An arginine juts from a helix of coenzyme PQQ synthesis protein D (PqqD), offering a charged tip for polar partners and a long stem for nonpolar ones. Beside it lie a leucine-rich patch and a strand with exposed backbone. The binder, a nanobody, covers this site mainly with its third binding loop, CDR3. All structures and outcomes here are computed, and none has been checked by experiment.

Target: MPTVTPHSIVDQATGPLAVEVSGEVVLMSLERGHYYGLDDIGSHIWSQVAQPVRVADLVARLAADYDGDPAVIESDVLDLLNRLLDHGLLELRTPPPAG

Starting binder: DVQLVESGGGLVQAGGSLRVSCAASGRTSSIYAMGWFRQAPGKEREFVAAIIRRGGKTYYADSVKGRFTISRDSAKNTVYLQMNSLKPEDTAVYYCAALPPYLGFFSVEPSDYDYWGQGTQVTVSS

Co-folded model of the target and the binder:
């Protein structure tokens, strides 16, 4: 099973529908017919993956924006991104070739 | 570590009502939402209802909306499901489940819930 790691490059999947209601994002997987909710922090992260981003860079930005233990922030972000991937809401991009 | 214990299941006639309860204990700070799933024989576990710990926002499956009400006693970490206008199709084992705080991620998918009760049988006779 593919897994999101700090070296992964991720972005939003193109199939799901996303709408914002009162600052919170609601996602709907048309393939599964299920919806998902994101609160304030989750919606912020969702906006940051609108374009491809390296997970390590995303974590660094979030650590700068939110007070908290950076290791906990990384773990929580990885957990969220893997759940989004599992539900078809996120896509993995091929990492750059090793030099 | 979180433990969930259901109670209140039983046998009821169609059109009747039943209330089931779920008590959470242990590290309840690890709970973002609590809810109910059900599994009828030969079927997959399906979402019934959930309540977000902070703010009390509720979610219902279409099949139970208007008939079931989820509520919470935050002082005791207990969640209730009031089931009215019961139908034979509501017959199932009802499971309490808890969703950890994945940065405010809410889901109706059983695979996202880390904590589960033992289940309580609800049987609706015609």

Numbering is sequential along each chain, with no antibody scheme applied. Each design modifies the baseline, the best design so far.

## Design 1: Y102S

Binder Y102 rests against target D79 and the arginine, R83, to which it also hydrogen-bonds. Should Y102S be made, recognition of the target is predicted to continue about unaltered, so the baseline stays. Serine hydrogen-bonds to both residues, which may offset the lost ring.

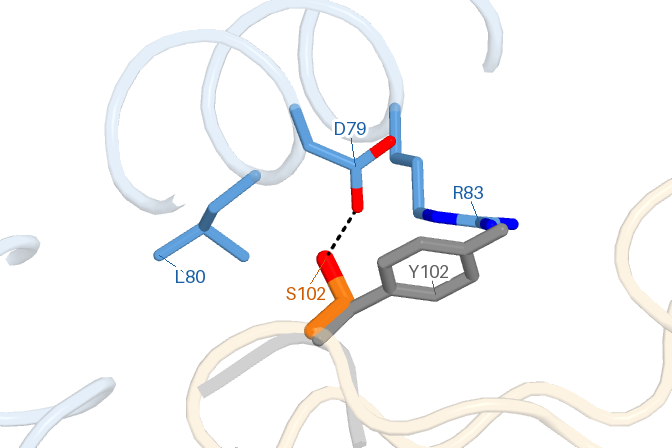
Y102S beside target D79 and R83, with the old side chain gray, the new one orange and target residues blue. Each close-up shows one of several predicted models, with close polar atoms joined by dashes; the text counts only contacts that most of the models share.

## Design 2: L103A, F105W, F106L

Binder L103 touches target I41, D76, V77 and L80. F105 nestles among target Y36, L38, L80, R83, L84 and H87, and F106 pairs its backbone with target G37. For L103A, F105W and F106L together, predicted binding is far lower. No reliable pose emerges, and no single replacement can be blamed.

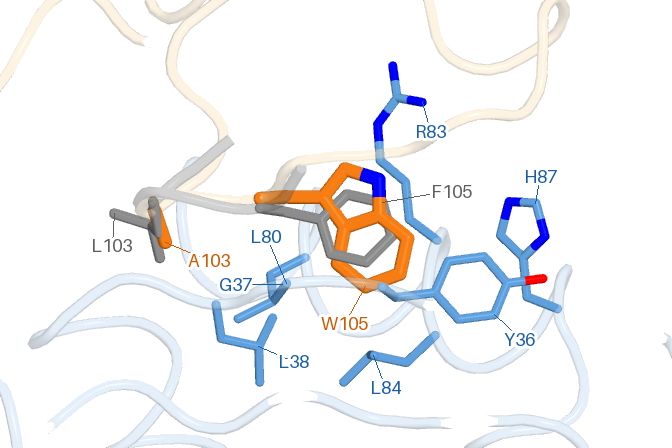
F105W and L103A with target Y36, L38, L80 and R83.

## Design 3: L103R, F106T, S107N

Binder L103 and F106 change again, along with S107, which lies against target Y36. In the modelling, this combination appears to compromise binding severely. Its placement is uncertain, though bringing an arginine's charge into largely nonpolar surroundings is one plausible cost.

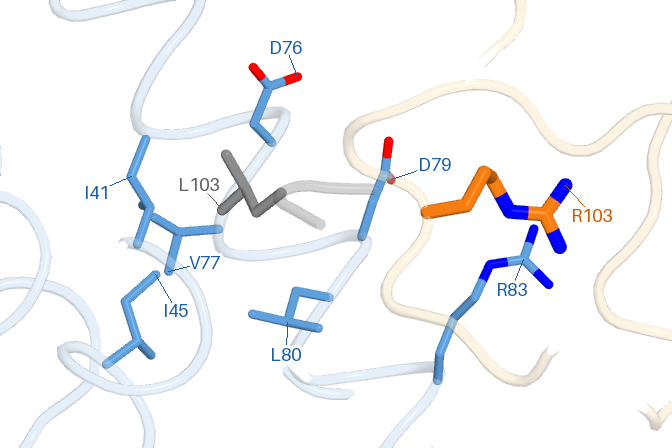
L103R laid onto the baseline pose, near target I41, D76 and L80.

## Design 4: Y59W, L103Y, F106N

Binder Y59, in CDR2, leans on target Y35 and is replaced along with L103 and F106. The predicted outcome for engagement of the target is a large loss. Without a dependable pose, crowding by the larger rings cannot be separated from loss of the phenylalanine.

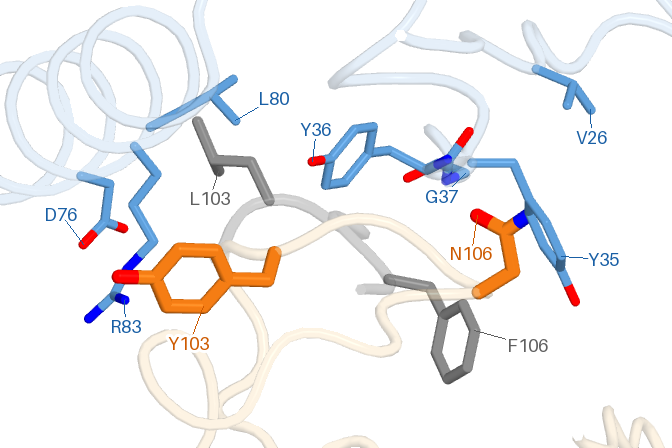
L103Y and F106N laid onto the baseline pose, with target Y35, G37 and L80.

## Design 5: L103I

Binder L103, whose backbone also hydrogen-bonds to target G42, becomes its isomer. For this binder, L103I hinders predicted binding. The pose is unresolved, but isoleucine branches next to the backbone, so the cause may be shape or loop conformation more than hydrophobicity.

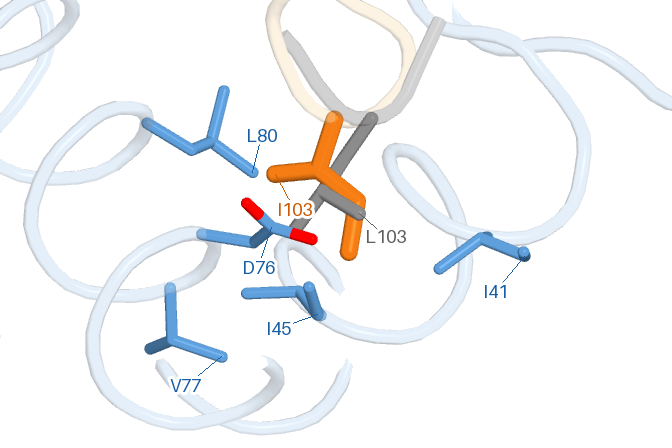
L103I among target I41, D76, V77 and L80.

## Design 6: S111E

Binder S111 hydrogen-bonds through its backbone to target R83. Should S111E be made, recognition is expected to remain much the same, leaving the starting binder as the baseline. The glutamate only grazes target R83 and H87, apparently too little for its charge to count.

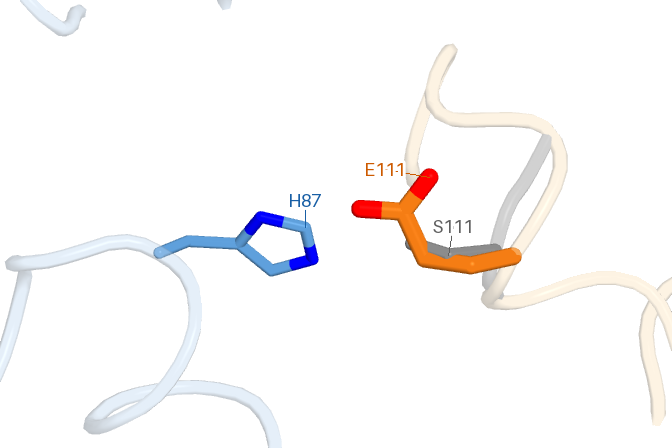
S111E beside target H87.

## Design 7: D114G

Binder D114 forms a salt bridge with target R83. For D114G, predicted binding is higher, and this becomes the baseline. Glycine makes no lasting contact, and binder Y102 loses its hydrogen bond to R83. The contacts do not explain the gain; perhaps glycine lets the loop relax.

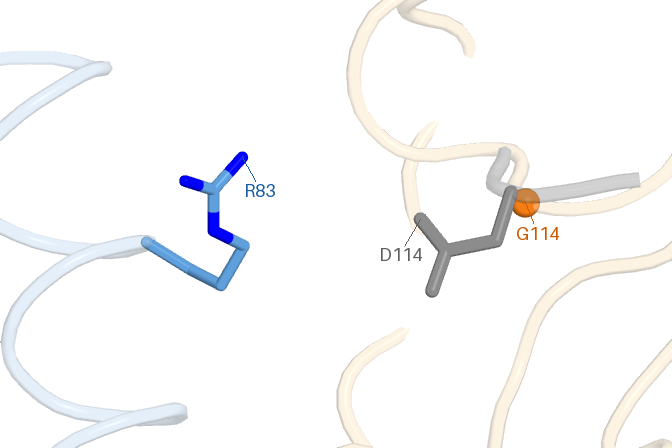
D114G beside target R83.

## Design 8: V108T

Binder V108 sits against target H34. By the computation, V108T appears to boost binding greatly, and it is carried forward. Threonine keeps valine's branched shape but adds a hydroxyl. Its side chain and backbone both hydrogen-bond to target H34 and to the backbone of target Y35, and binder Y60 gains a bond to Y35. Satisfying the strand's polar groups probably outweighs losses elsewhere, including the bond from binder L103 to target G42.

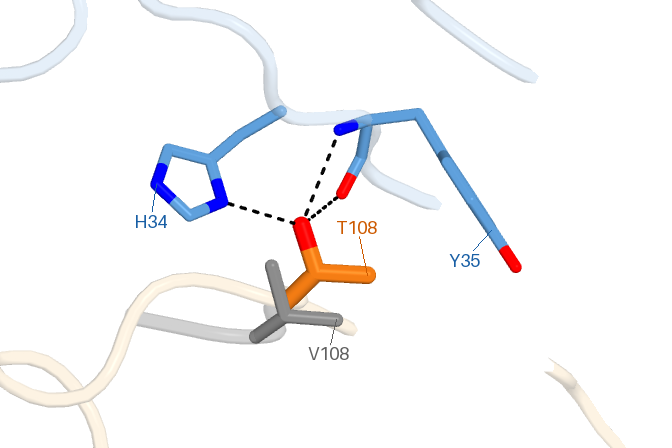
V108T with target H34 and Y35.

## Design 9: S107A

This replacement strips the hydroxyl from binder S107, next to target Y36. The predicted outcome for engagement is a large loss. Alanine still touches Y36, but binder T108 loses its backbone hydrogen bond to target H34, suggesting that serine helps position its neighbour.

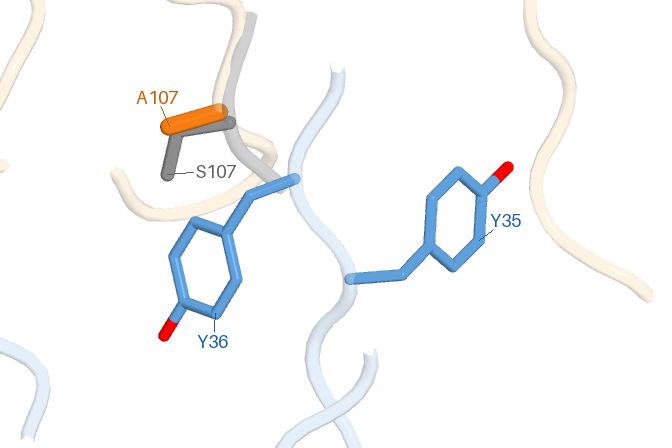
S107A with target Y35 and Y36.

## Design 10: F105I, S107T, E109R

Binder F105 and S107 change together with E109, which forms a salt bridge with target R32 and hydrogen-bonds to target Y36 and H87. For this binder, the combination sharply hinders predicted binding. No trustworthy pose results. Repulsion from R32 and a poorly filled leucine patch are both possible causes.

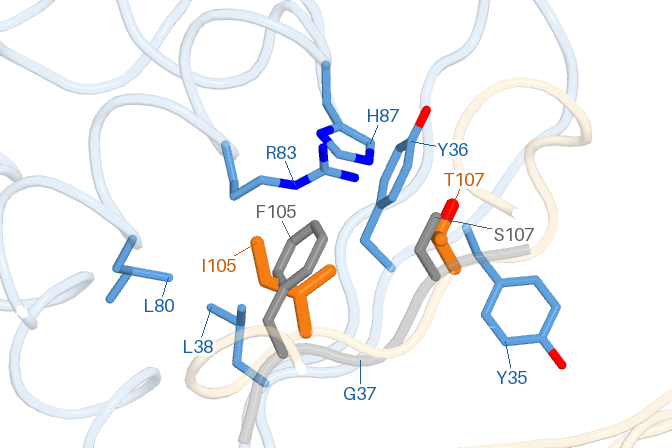
F105I and S107T with target Y36, L38, L80 and H87.

## Design 11: F106W

Binder F106 lies over target G37, bonded backbone to backbone. Should F106W be made, recognition is predicted to deteriorate markedly. Tryptophan keeps those contacts, but binder Y59 no longer rests on target Y35. The larger ring may disturb the packing nearby.

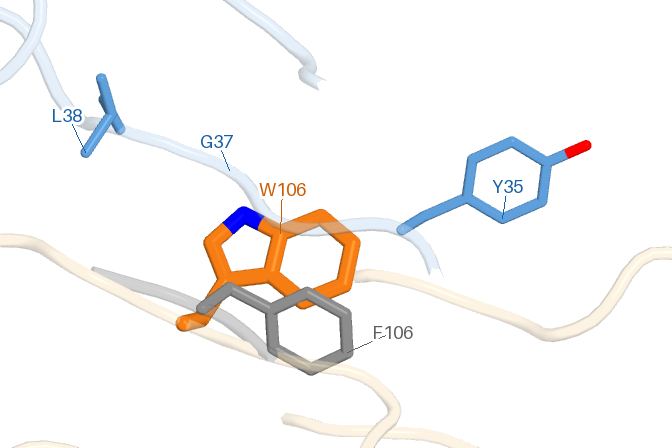
F106W with target Y35, G37 and L38.

## Design 12: Y102G, L103I, F105H

In the baseline, binder Y102 contacts target R83, L103 touches target D76 and L80, and F105 fills the leucine patch. For these replacements together, computed binding is far lower. The pose is uncertain. L103I is already unfavourable alone, and polar histidine may suit the leucines poorly.

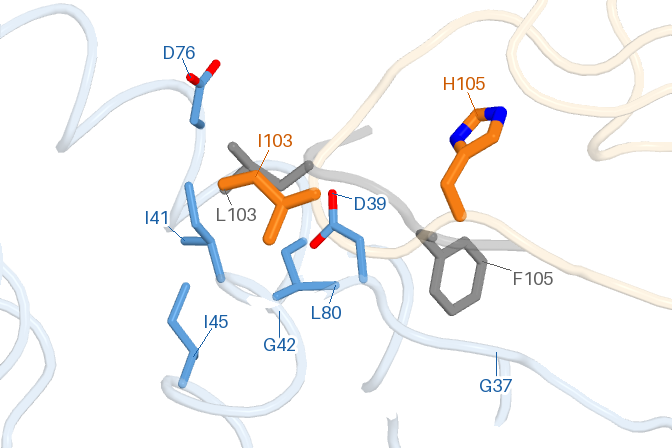
L103I and F105H with target G37, I41, D76 and L80.

## Design 13: G55S, K57R, Y102S

In CDR2, G55 has no lasting target contact and K57 forms a salt bridge with target E24; in CDR3, Y102 meets target R83. In the modelling, replacing them appears to boost binding, and all three replacements enter the baseline. S55 stays out of contact, R57 keeps the bridge, and S102 hydrogen-bonds to target D79 and R83. Y102S alone is neutral in the starting binder, so the gain may come from CDR2 or from the changed context.

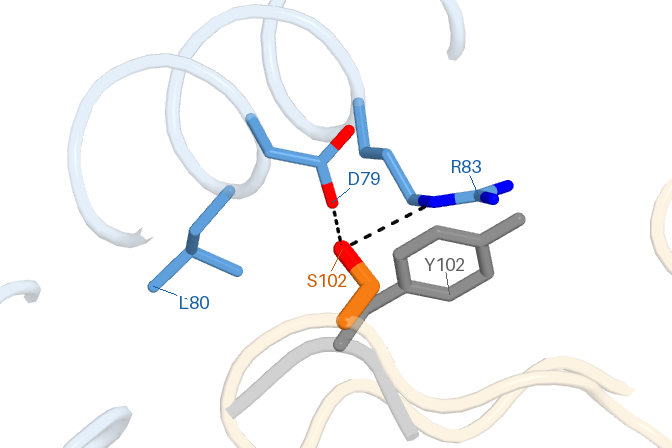
Y102S with target D79, L80 and R83.

## Design 14: F106M, T108P, D112P

Binder F106 and T108 hold the target strand, while D112 hydrogen-bonds to target H87. The expected outcome of replacing them is a large loss of engagement. No clear pose is found. Proline has neither a backbone NH nor a hydroxyl, so it probably cannot reproduce threonine's bonds, although the other replacements may contribute.

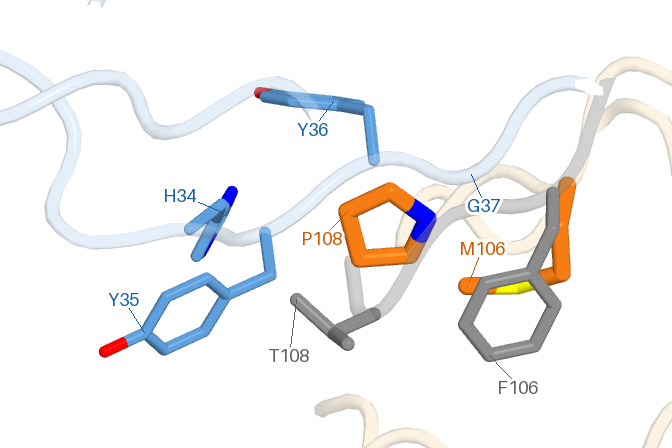
T108P and F106M along target H34, Y35, Y36 and G37.

## Design 15: S102T, L103G, G104E

Binder S102 bonds to target D79 and R83, L103 touches target I41, D76 and L80, and G104 pairs its backbone with target D39. For this binder, the combination helps predicted binding and becomes the baseline.

T102 rests on D79, G103 hardly reaches the target, and E104 sits near the like charge of D39, normally a penalty. However, binder F105 now reaches target L89, and binder Y59 meets target G37. Moving the flexible glycine may let the loop seat better, though no replacement can be credited alone. Leucine at 103 is evidently dispensable in this context.

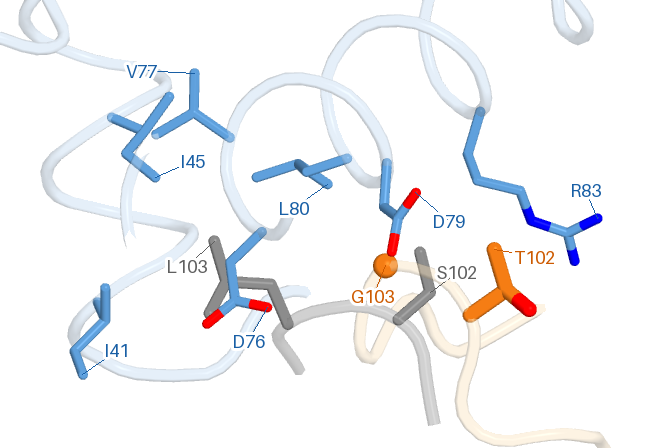
L103G and S102T with target I41, D76, D79 and L80.

## Design 16: G103A, F106L, D112E

Binder G103 skims target D79 and L80, F106 covers target G37, and D112 links target R83 and H87. Should these replacements be made, recognition is predicted to deteriorate greatly. L106 keeps the G37 contacts, but E112 lacks the salt bridge to R83. Binder E104 shifts toward acidic target D79, and F105 loses target L89, suggesting a displaced loop.

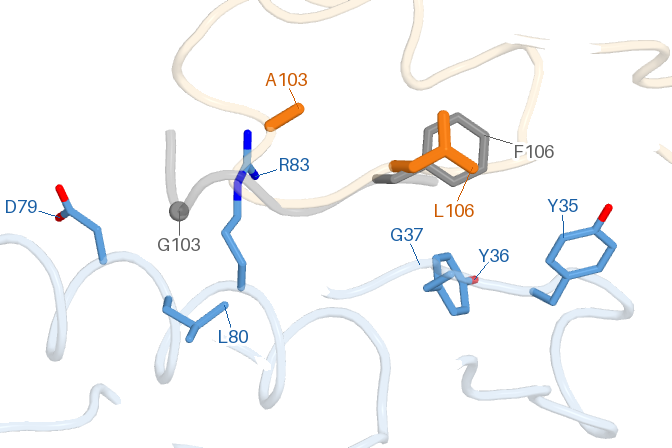
F106L and G103A with target G37, D79, L80 and R83.

## Design 17: F105M, E109Y, D112Y

Binder F105 occupies the leucine patch, while E109 and D112 pair with target R32 and R83. For this set of replacements, modelled binding is far lower. The binder cannot be placed reliably, plausibly because it gives up both the ring at 105 and the acidic partners of those arginines.

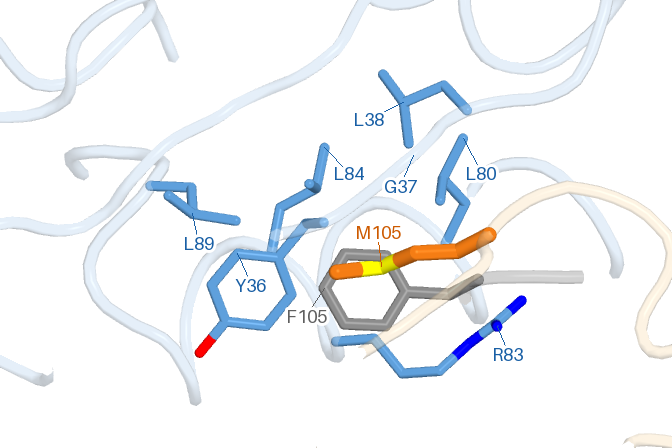
F105M among target Y36, L38, L80, L84 and L89.

## Design 18: D112Q

Binder D112, the partner of target R83 and H87, is now replaced alone. By the computation, D112Q appears to compromise binding severely. The longer, neutral glutamine loses the salt bridge and merely brushes H87, while binder F105 loses target L80. Aspartate's charge and short reach probably help hold the loop against the helix.

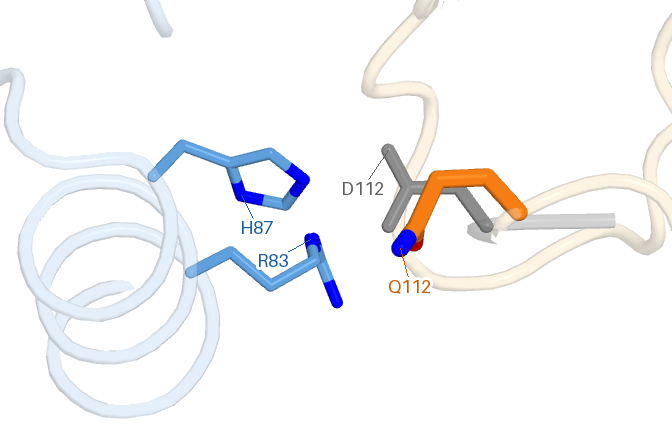
D112Q with target R83 and H87.

## What the target wants

The best binder is design 15, predicted to bind far better than the start, with a confidently modelled interface. It carries G55S, K57R, Y102T, L103G, G104E, V108T and D114G.

Final binder: DVQLVESGGGLVQAGGSLRVSCAASGRTSSIYAMGWFRQAPGKEREFVAAIIRRSGRTYYADSVKGRFTISRDSAKNTVYLQMNSLKPEDTAVYYCAALPPTGEFFSTEPSDYGYWGQGTQVTVSS

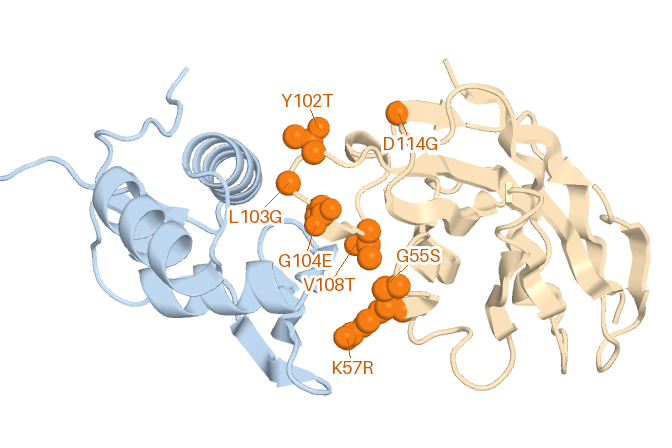
The final complex, with the target pale blue, the binder pale orange and side chains that differ from the start as orange spheres.

The predictions favor a CDR3 that spans the target's strand and helix. Binder position 105 holds a phenylalanine in the leucine patch, although its alternatives appear only in combinations. Along target H34 to G37, the preferred binder residues are phenylalanine at 106, a small hydroxyl-bearing serine at 107 and a hydrogen-bonding threonine at 108. Around this core, binder E109 and D112 supply acids for target R32 and R83, and a basic residue at binder 57 meets target E24.

Binder positions 102 and 111 tolerate some change, 114 needs no salt bridge, and 103 can be glycine when its neighbours change with it. The predictions argue against isoleucine at 103, a larger ring at 106, removing the hydroxyl at 107 or 108, and a longer, uncharged side chain at 112.